# Variants of a minibinder against an AA1-like domain-containing protein

The target is an AA1-like domain-containing protein from Herpotrichiellaceae.

Target sequence: MAAAAADLAADAVQAGVSLFGAIFNSGADKDYRSAWTQVQIGDMSSKNPGKNVMCVFTKHDASGLVNSTMTIRECTCPNSGSVLTYSCYVFDSGPFVLQGDGGYLNWCFAGNFTRNGGNVTFNPLS

Starting binder sequence: EEYLEVEIITKKGSLFFIISKENFEKMAKFLQKKVNSGDLDDVTLKAKFIDSSEYFYIPLKKQ

Predicted complex (target, then binder):
Amino acid sequence: MAAAAADLAADAVQAGVSLFGAIFNSGADKDYRSAWTQVQIGDMSSKNPGKNVMCVFTKHDASGLVNSTMTIRECTCPNSGSVLTYSCYVFDSGPFVLQGDGGYLNWCFAGNFTRNGGNVTFNPLS
Amino acid sequence: EEYLEVEIITKKGSLFFIISKENFEKMAKFLQKKVNSGDLDDVTLKAKFIDSSEYFYIPLKKQ
Repeated sequence: MAAAAADLAADAVQAGVSLFGAIFNSGADKDYRSAWTQVQIGDMSSKNPGKNVMCVFTKHDASGLVNSTMTIRECTCPNSGSVLTYSCYVFDSGPFVLQGDGGYLNWCFAGNFTRNGGNVTFNPLS
Repeated sequence: EEYLEVEIITKKGSLFFIISKENFEKMAKFLQKKVNSGDLDDVTLKAKFIDSSEYFYIPLKKQ
């Protein structure tokens, strides 16, 4: 059960996930969302070695993602009780376009990519 | 409150997220400790404030 340390995004994901348990201790919903989304990306990346992963809350175009599987993940905010529904993708490559507000906490992703604003081009990790 | 777009860049890939300035500072300190102890290889933080057009970079290397 060695971690999939050979995954191309693993170091970056490990760094992000390590922060959730070490530095976040806030009742504020926005801090919780930030940490929660990073945990989701870490979980998805660790379970899908060699894949790009993304979670997004707002309107987007993911139709160009290659070999994409989408799941819904729900963030229950501790202060408000609000349930925020994120679209979470595991995929090989492709273009992604954010069409909604890209402000704080609305998206998180890991892999091999280049980004110009809301336009993200993902390359295969291997 | 001020928020940043942050990309943690490694040889093996990158992670993108948005974080508050306060938590970014805590993250950078935490990651520097991990790099120093050898638990994490060198990484570079590429960041900008949400309302800025200018990126800044923080290389985190073993000290």

All structures and binding outcomes here are computer predictions, not measurements.

## 1. F to Q at position 16

Binder F16, in strand 2, lies against target W107, F109, F113 and R115 and shares a backbone hydrogen bond with F109. The variant is far inferior by the score, so the starting design remains the template. Q16 cannot be placed reliably. A polar amide probably cannot replace a ring on this largely aromatic patch.

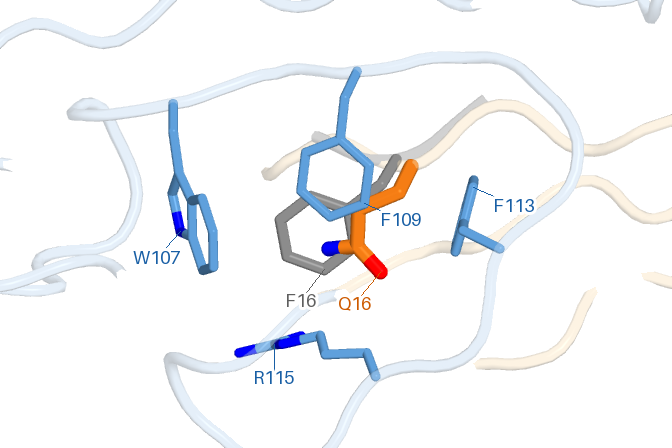
F to Q at position 16, with the old side chain gray, the new one orange, and target W107, F109, F113 and R115 blue. Here and below, any dashes link polar atoms that lie close in one sampled model; a bond that most other predictions lack is treated as absent in the text.

## 2. E to W at position 7

Binder E7, in strand 1, rests on target F113. The variant is expected to be a weaker binder and is dropped. W7 also rests on F113, while binder K12 gains target D7 and binder Y3 loses target K30. These shifts offer no clear explanation.

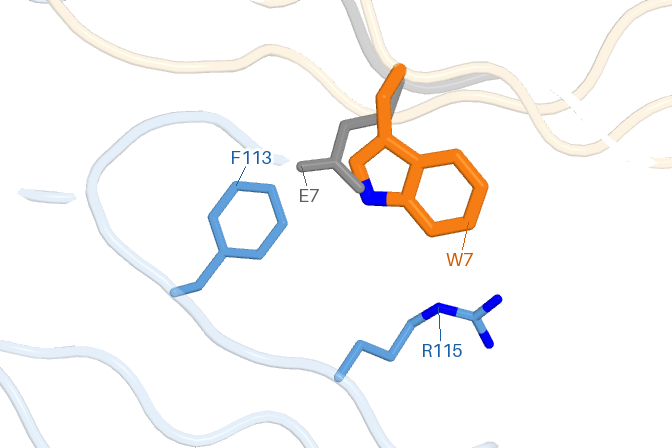
E to W at position 7, beside target F113 and R115.

## 3. E to Q at position 5, E to K at position 7

In strand 1, binder E5 forms a salt bridge with target R115, and E7 touches target F113. The pair is inferior by the score and is not kept. Q5 hydrogen-bonds to R115, and K7 still meets F113. Removing acids and adding a positive charge near an arginine may weaken attraction, though neither swap is isolated.

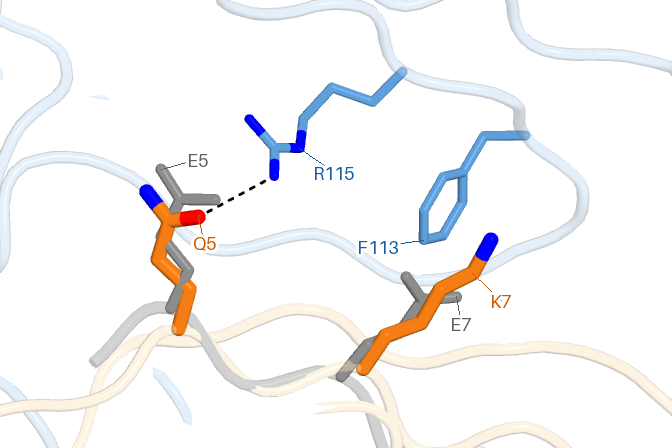
E to Q at position 5 and E to K at position 7, with target F113 and R115.

## 4. K to Y at position 34

Binder K34, in helix 1, only grazes target S18. The variant is about level by the score, and the template stays. Y34 finds no lasting contact, suggesting that neither side chain contributes much here.

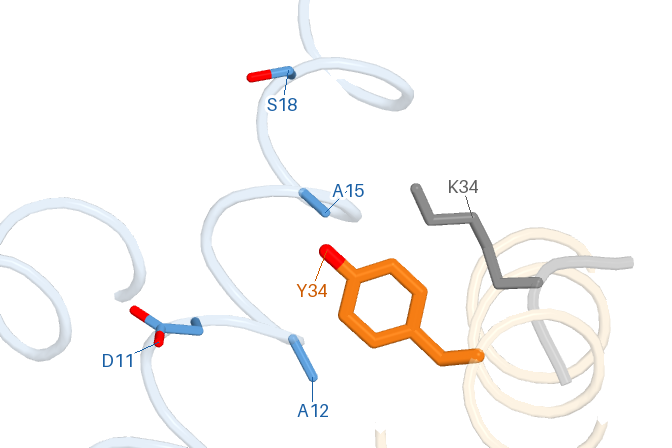
K to Y at position 34, near target D11, A12, A15 and S18.

## 5. L to F at position 15

Binder L15, in strand 2, sits among target A12, I41 and A110. The variant is expected to be a stronger binder and becomes the template. F15 keeps those partners and reaches target Q38 and C108. The larger ring probably fills more of the space between the target's helices and strand.

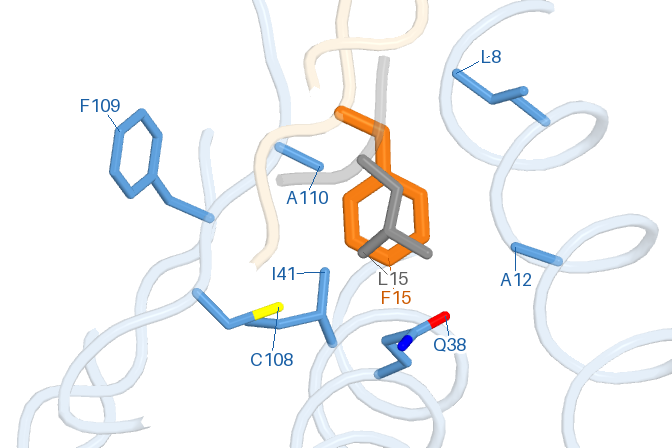
L to F at position 15, among target A12, Q38, I41, C108 and A110.

## 6. I to M at position 8, K to Y at position 34

In this template, binder I8 in strand 1 has no stable target partner, while K34 hydrogen-bonds to target Q14. The variant is inferior by the score and is set aside. Neither new residue holds a contact. Binder K12 gains target A6, but binder F30 and Y55 lose target A15 and R115, respectively. The lost hydrogen bonds may matter. Variant 4 cannot clear Y34 of blame, because its template lacks the Q14 bond.

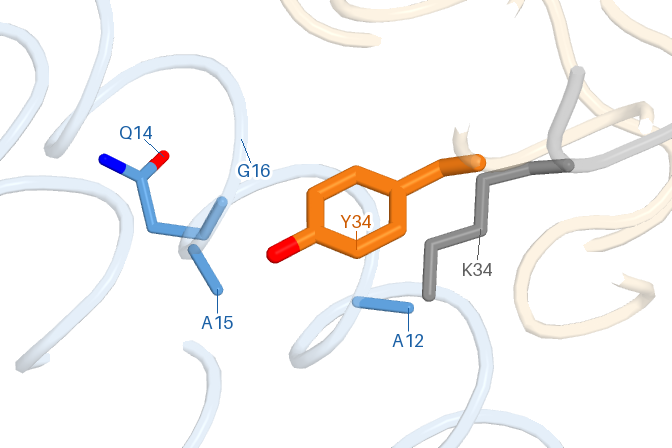
K to Y at position 34, near target A12, Q14, A15 and G16.

## 7. E to V at position 5

Binder E5 pairs its charge with target R115. With valine, the design is expected to be a weaker binder, so E5 stays. V5 hardly reaches R115, and losing the salt bridge likely outweighs a new contact between binder I50 and target Y104.

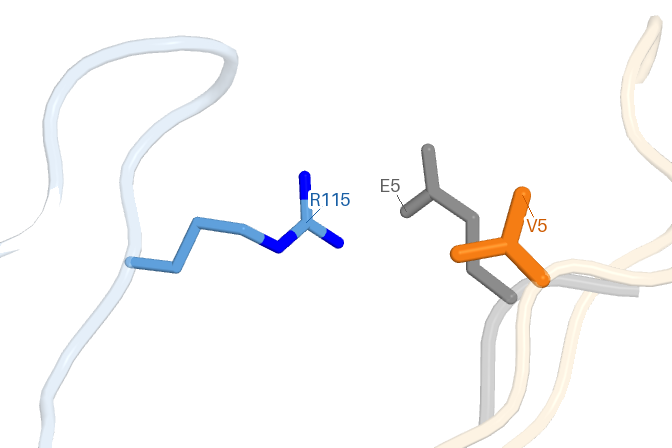
E to V at position 5, beside target R115.

## 8. Y to S at position 3, M to L at position 27

Binder Y3, in strand 1, touches target K30 and L105 and hydrogen-bonds to D31. Binder M27, in helix 1, touches target L19. The score is essentially unchanged, and neither swap is kept. S3 meets target Y104, while L27 touches target L19 and F24. The new contacts may offset those lost.

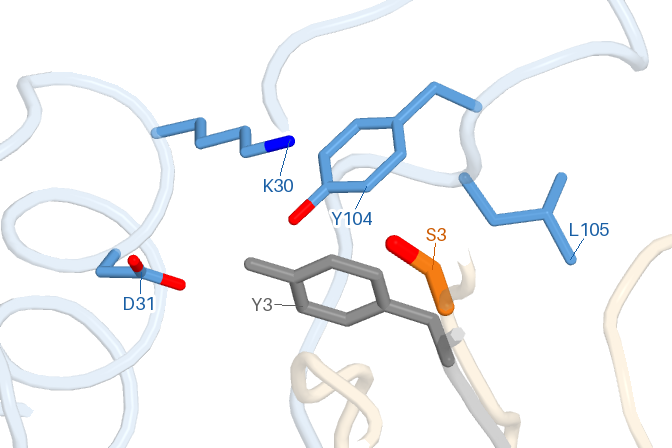
Y to S at position 3, with target K30, D31, Y104 and L105.

## 9. F to N at position 16

Binder F16 covers target W107, F109, F113 and R115. The variant is expected to be a much weaker binder and is dropped. Of these partners, N16 keeps only F109, including the backbone hydrogen bond. Binder Y3 and Y55 also lose contacts, while I50 gains one. Together with variant 1, this suggests that backbone pairing cannot compensate for the missing ring.

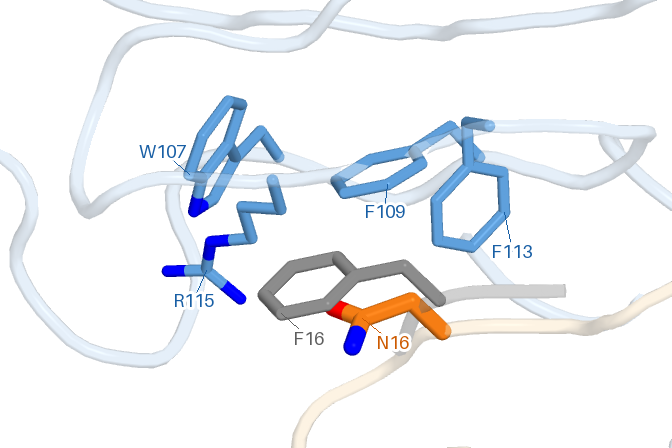
F to N at position 16, with target W107, F109, F113 and R115.

## 10. F to H at position 17

Binder F17, in strand 2, leans on target Q38. Histidine is inferior by the score, so F17 stays. H17 retains Q38, but binder M27 loses target L19. The smaller, more polar ring may support nearby packing less well.

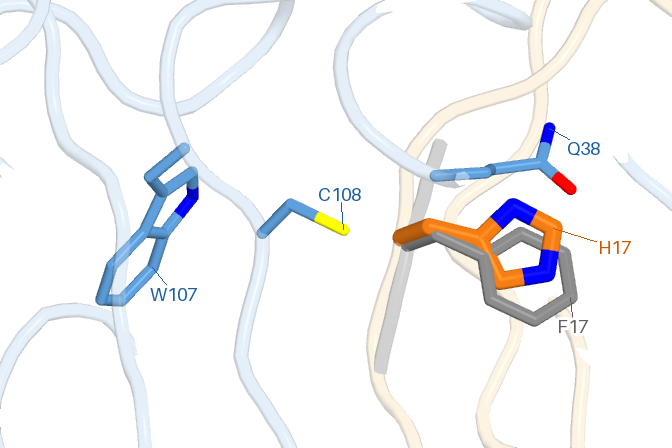
F to H at position 17, near target Q38, W107 and C108.

## 11. S to T at position 14

Binder S14, in strand 2, pairs its backbone with target G111 and touches F113. Predicted binding is about the same, and the template stands. T14 keeps both interactions, although binder E7 and F16 lose target F113. The swap may be tolerated because the hydrogen bond needs only backbone atoms.

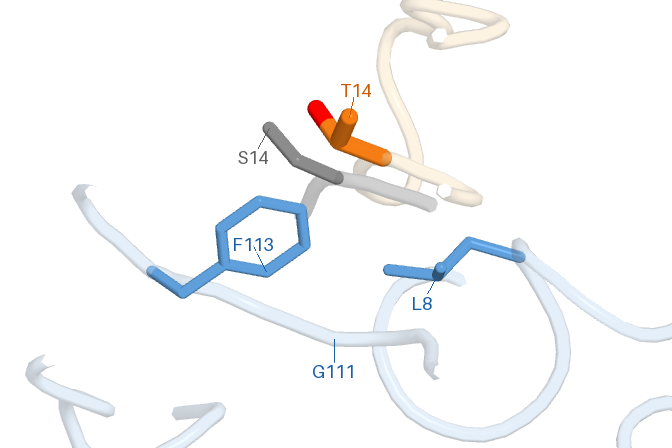
S to T at position 14, with target L8, G111 and F113.

## 12. Y to W at position 3, T to S at position 10

Binder Y3 contacts target K30, D31 and L105, and binder T10, also in strand 1, touches target L8. The variant is superior by the score, and both swaps enter the template. W3 spreads over target K30, D31, S34, Y104 and L105, while S10 just brushes L8. Binder helix 1 shifts its contacts, with K34 gaining a salt bridge to target D11. The broad indole is a plausible cause, but the two swaps cannot be separated.

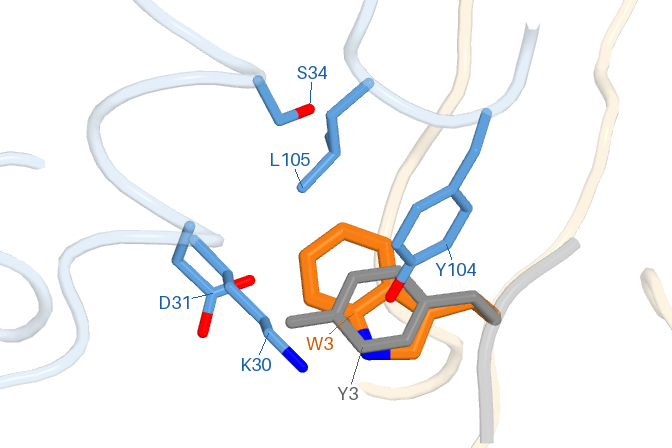
Y to W at position 3, among target K30, D31, S34, Y104 and L105.

## 13. F to M at position 15, M to Q at position 27

Binder F15 now contacts target L8, A9, A12, Q38, I41, C108 and A110, and binder M27 touches target A12 and A15. The variant is comparable by the score and is not adopted. M15 loses L8, A9 and C108, and binder Y55 loses target R115. Q27 gains a hydrogen bond to target Q38, which may compensate.

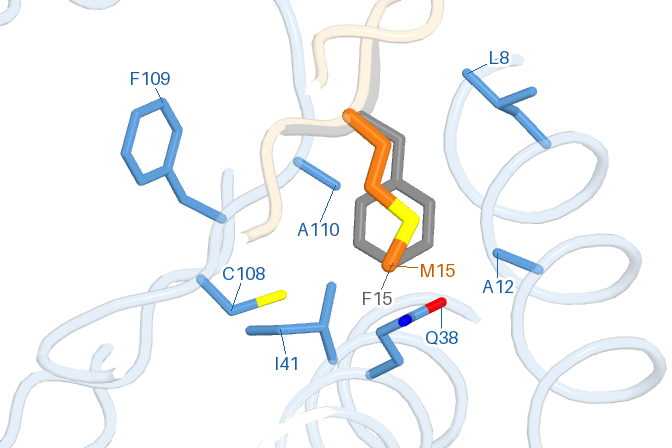
F to M at position 15, among target L8, A12, Q38, I41, C108 and A110.

## 14. F to I at position 15, I to P at position 18

Binder F15 fills the pocket around target A12 and I41. Binder I18, also in strand 2, touches target Y104 and L105, and its backbone hydrogen-bonds to target S34. The variant is far inferior by the score and is discarded. I15 loses target A9 and Q38, and P18 loses L105, although binder F17 gains target C108. Poorer pocket filling, proline strain in the strand, or both could be responsible.

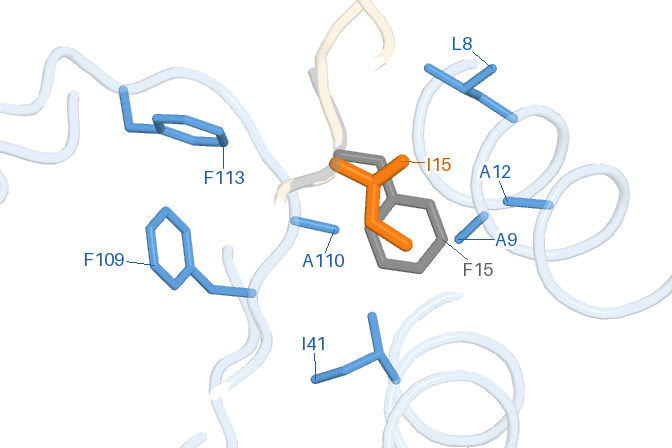
F to I at position 15, among target L8, A9, A12, I41 and A110.

## 15. F to D at position 17, F to Q at position 30

Binder F17 touches target Q38, and binder F30, in helix 1, lies against target Q14 and A15. The result is expected to be a much weaker binder, leaving the template unchanged. D17 hydrogen-bonds to Q38 and touches target C108, while Q30 scarcely meets A15. Binder E7 gains a salt bridge to target R115, but binder I18, S20 and M27 lose contacts. Removing both hydrophobic rings probably costs more than the polar contacts return.

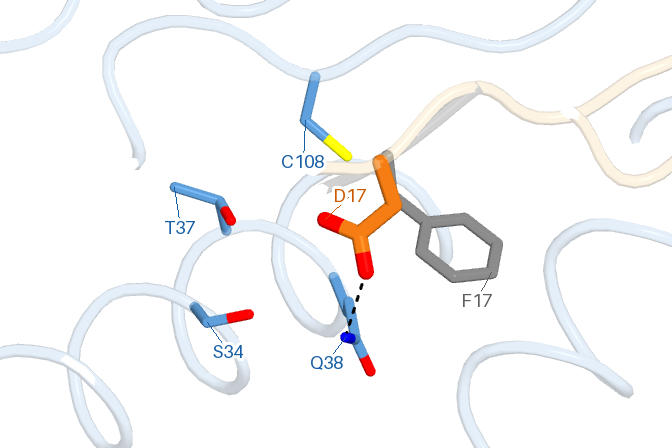
F to D at position 17, near target S34, T37, Q38 and C108.

## 16. I to E at position 18

Binder I18 rests on target Y104 and L105, with its backbone bonded to target S34. The variant is superior by the score and becomes the template. E18 preserves these contacts and adds a hydrogen bond to the backbone of L105, though binder I50 loses Y104. Glutamate likely suits this target loop because its carbon stem can pack while its tip accepts a hydrogen bond.

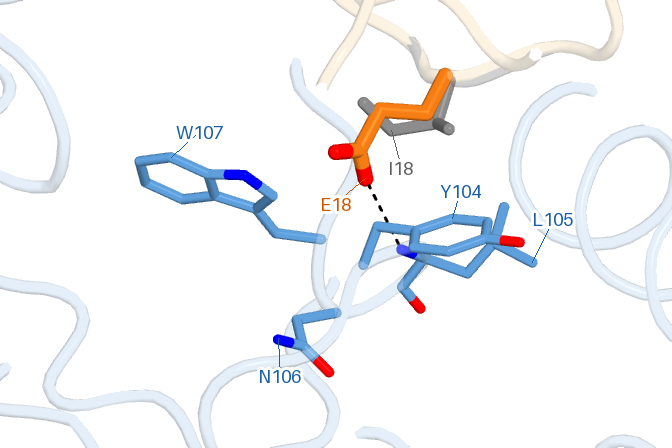
I to E at position 18, beside target Y104, L105, N106 and W107.

## 17. F to M at position 15, F to Y at position 17

Binder F15 occupies the pocket around target A12 and I41, and binder F17 meets target Q38. The pair is inferior by the score and is not kept. M15 again loses target L8, A9 and C108, while Y17 adds nothing to the Q38 contact. Reduced packing may go uncompensated here, though the added hydroxyl could also carry a cost.

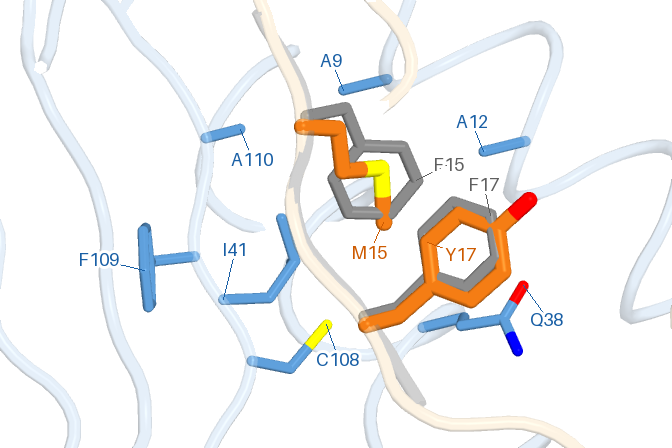
F to M at position 15 and F to Y at position 17, with target A9, A12, Q38, I41, C108 and A110.

## The best design and what the predictions favor

Variant 16 is the best overall and is expected to be a much stronger binder than the start, with a confidently modelled interface. It carries Y to W at position 3, T to S at position 10, L to F at position 15 and I to E at position 18.

Final sequence: EEWLEVEIISKKGSFFFEISKENFEKMAKFLQKKVNSGDLDDVTLKAKFIDSSEYFYIPLKKQ

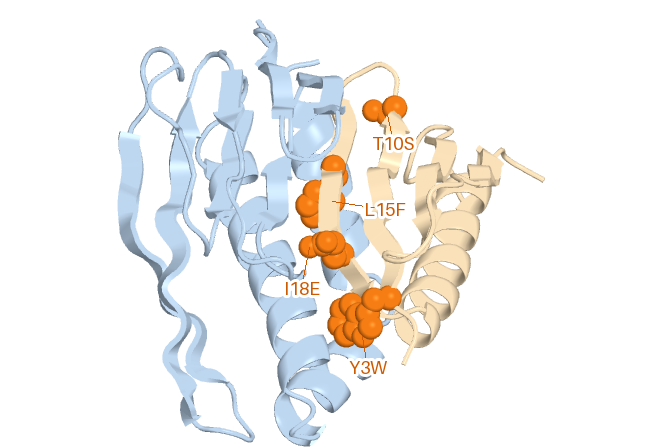
The final complex, with the target pale blue, the binder pale orange and side chains that differ from the start as orange spheres.

The predictions favor a binder whose strand 2 pairs with the backbone of target G111 and F109 through positions 14 and 16. Serine or threonine serves at 14. Phenylalanine is favored at 15 for the pocket around target A12 and I41, at 16 for the aromatic patch, and at 17 against target Q38. At 18, glutamate offers both packing and a hydrogen bond to the target loop.

Around this core, the predictions favor glutamate at binder position 5, paired with target R115, and at 7, beside target F113. Tryptophan at 3 is favored in combination with serine at 10. Position 27 appears more tolerant, though it changes only in paired swaps.

The clearest thing to avoid is a polar amide at binder position 16. Large predicted losses also follow isoleucine at 15 combined with proline at 18, and polar residues at both 17 and 30. Smaller ones follow replacing the acids in strand 1 or placing histidine at 17.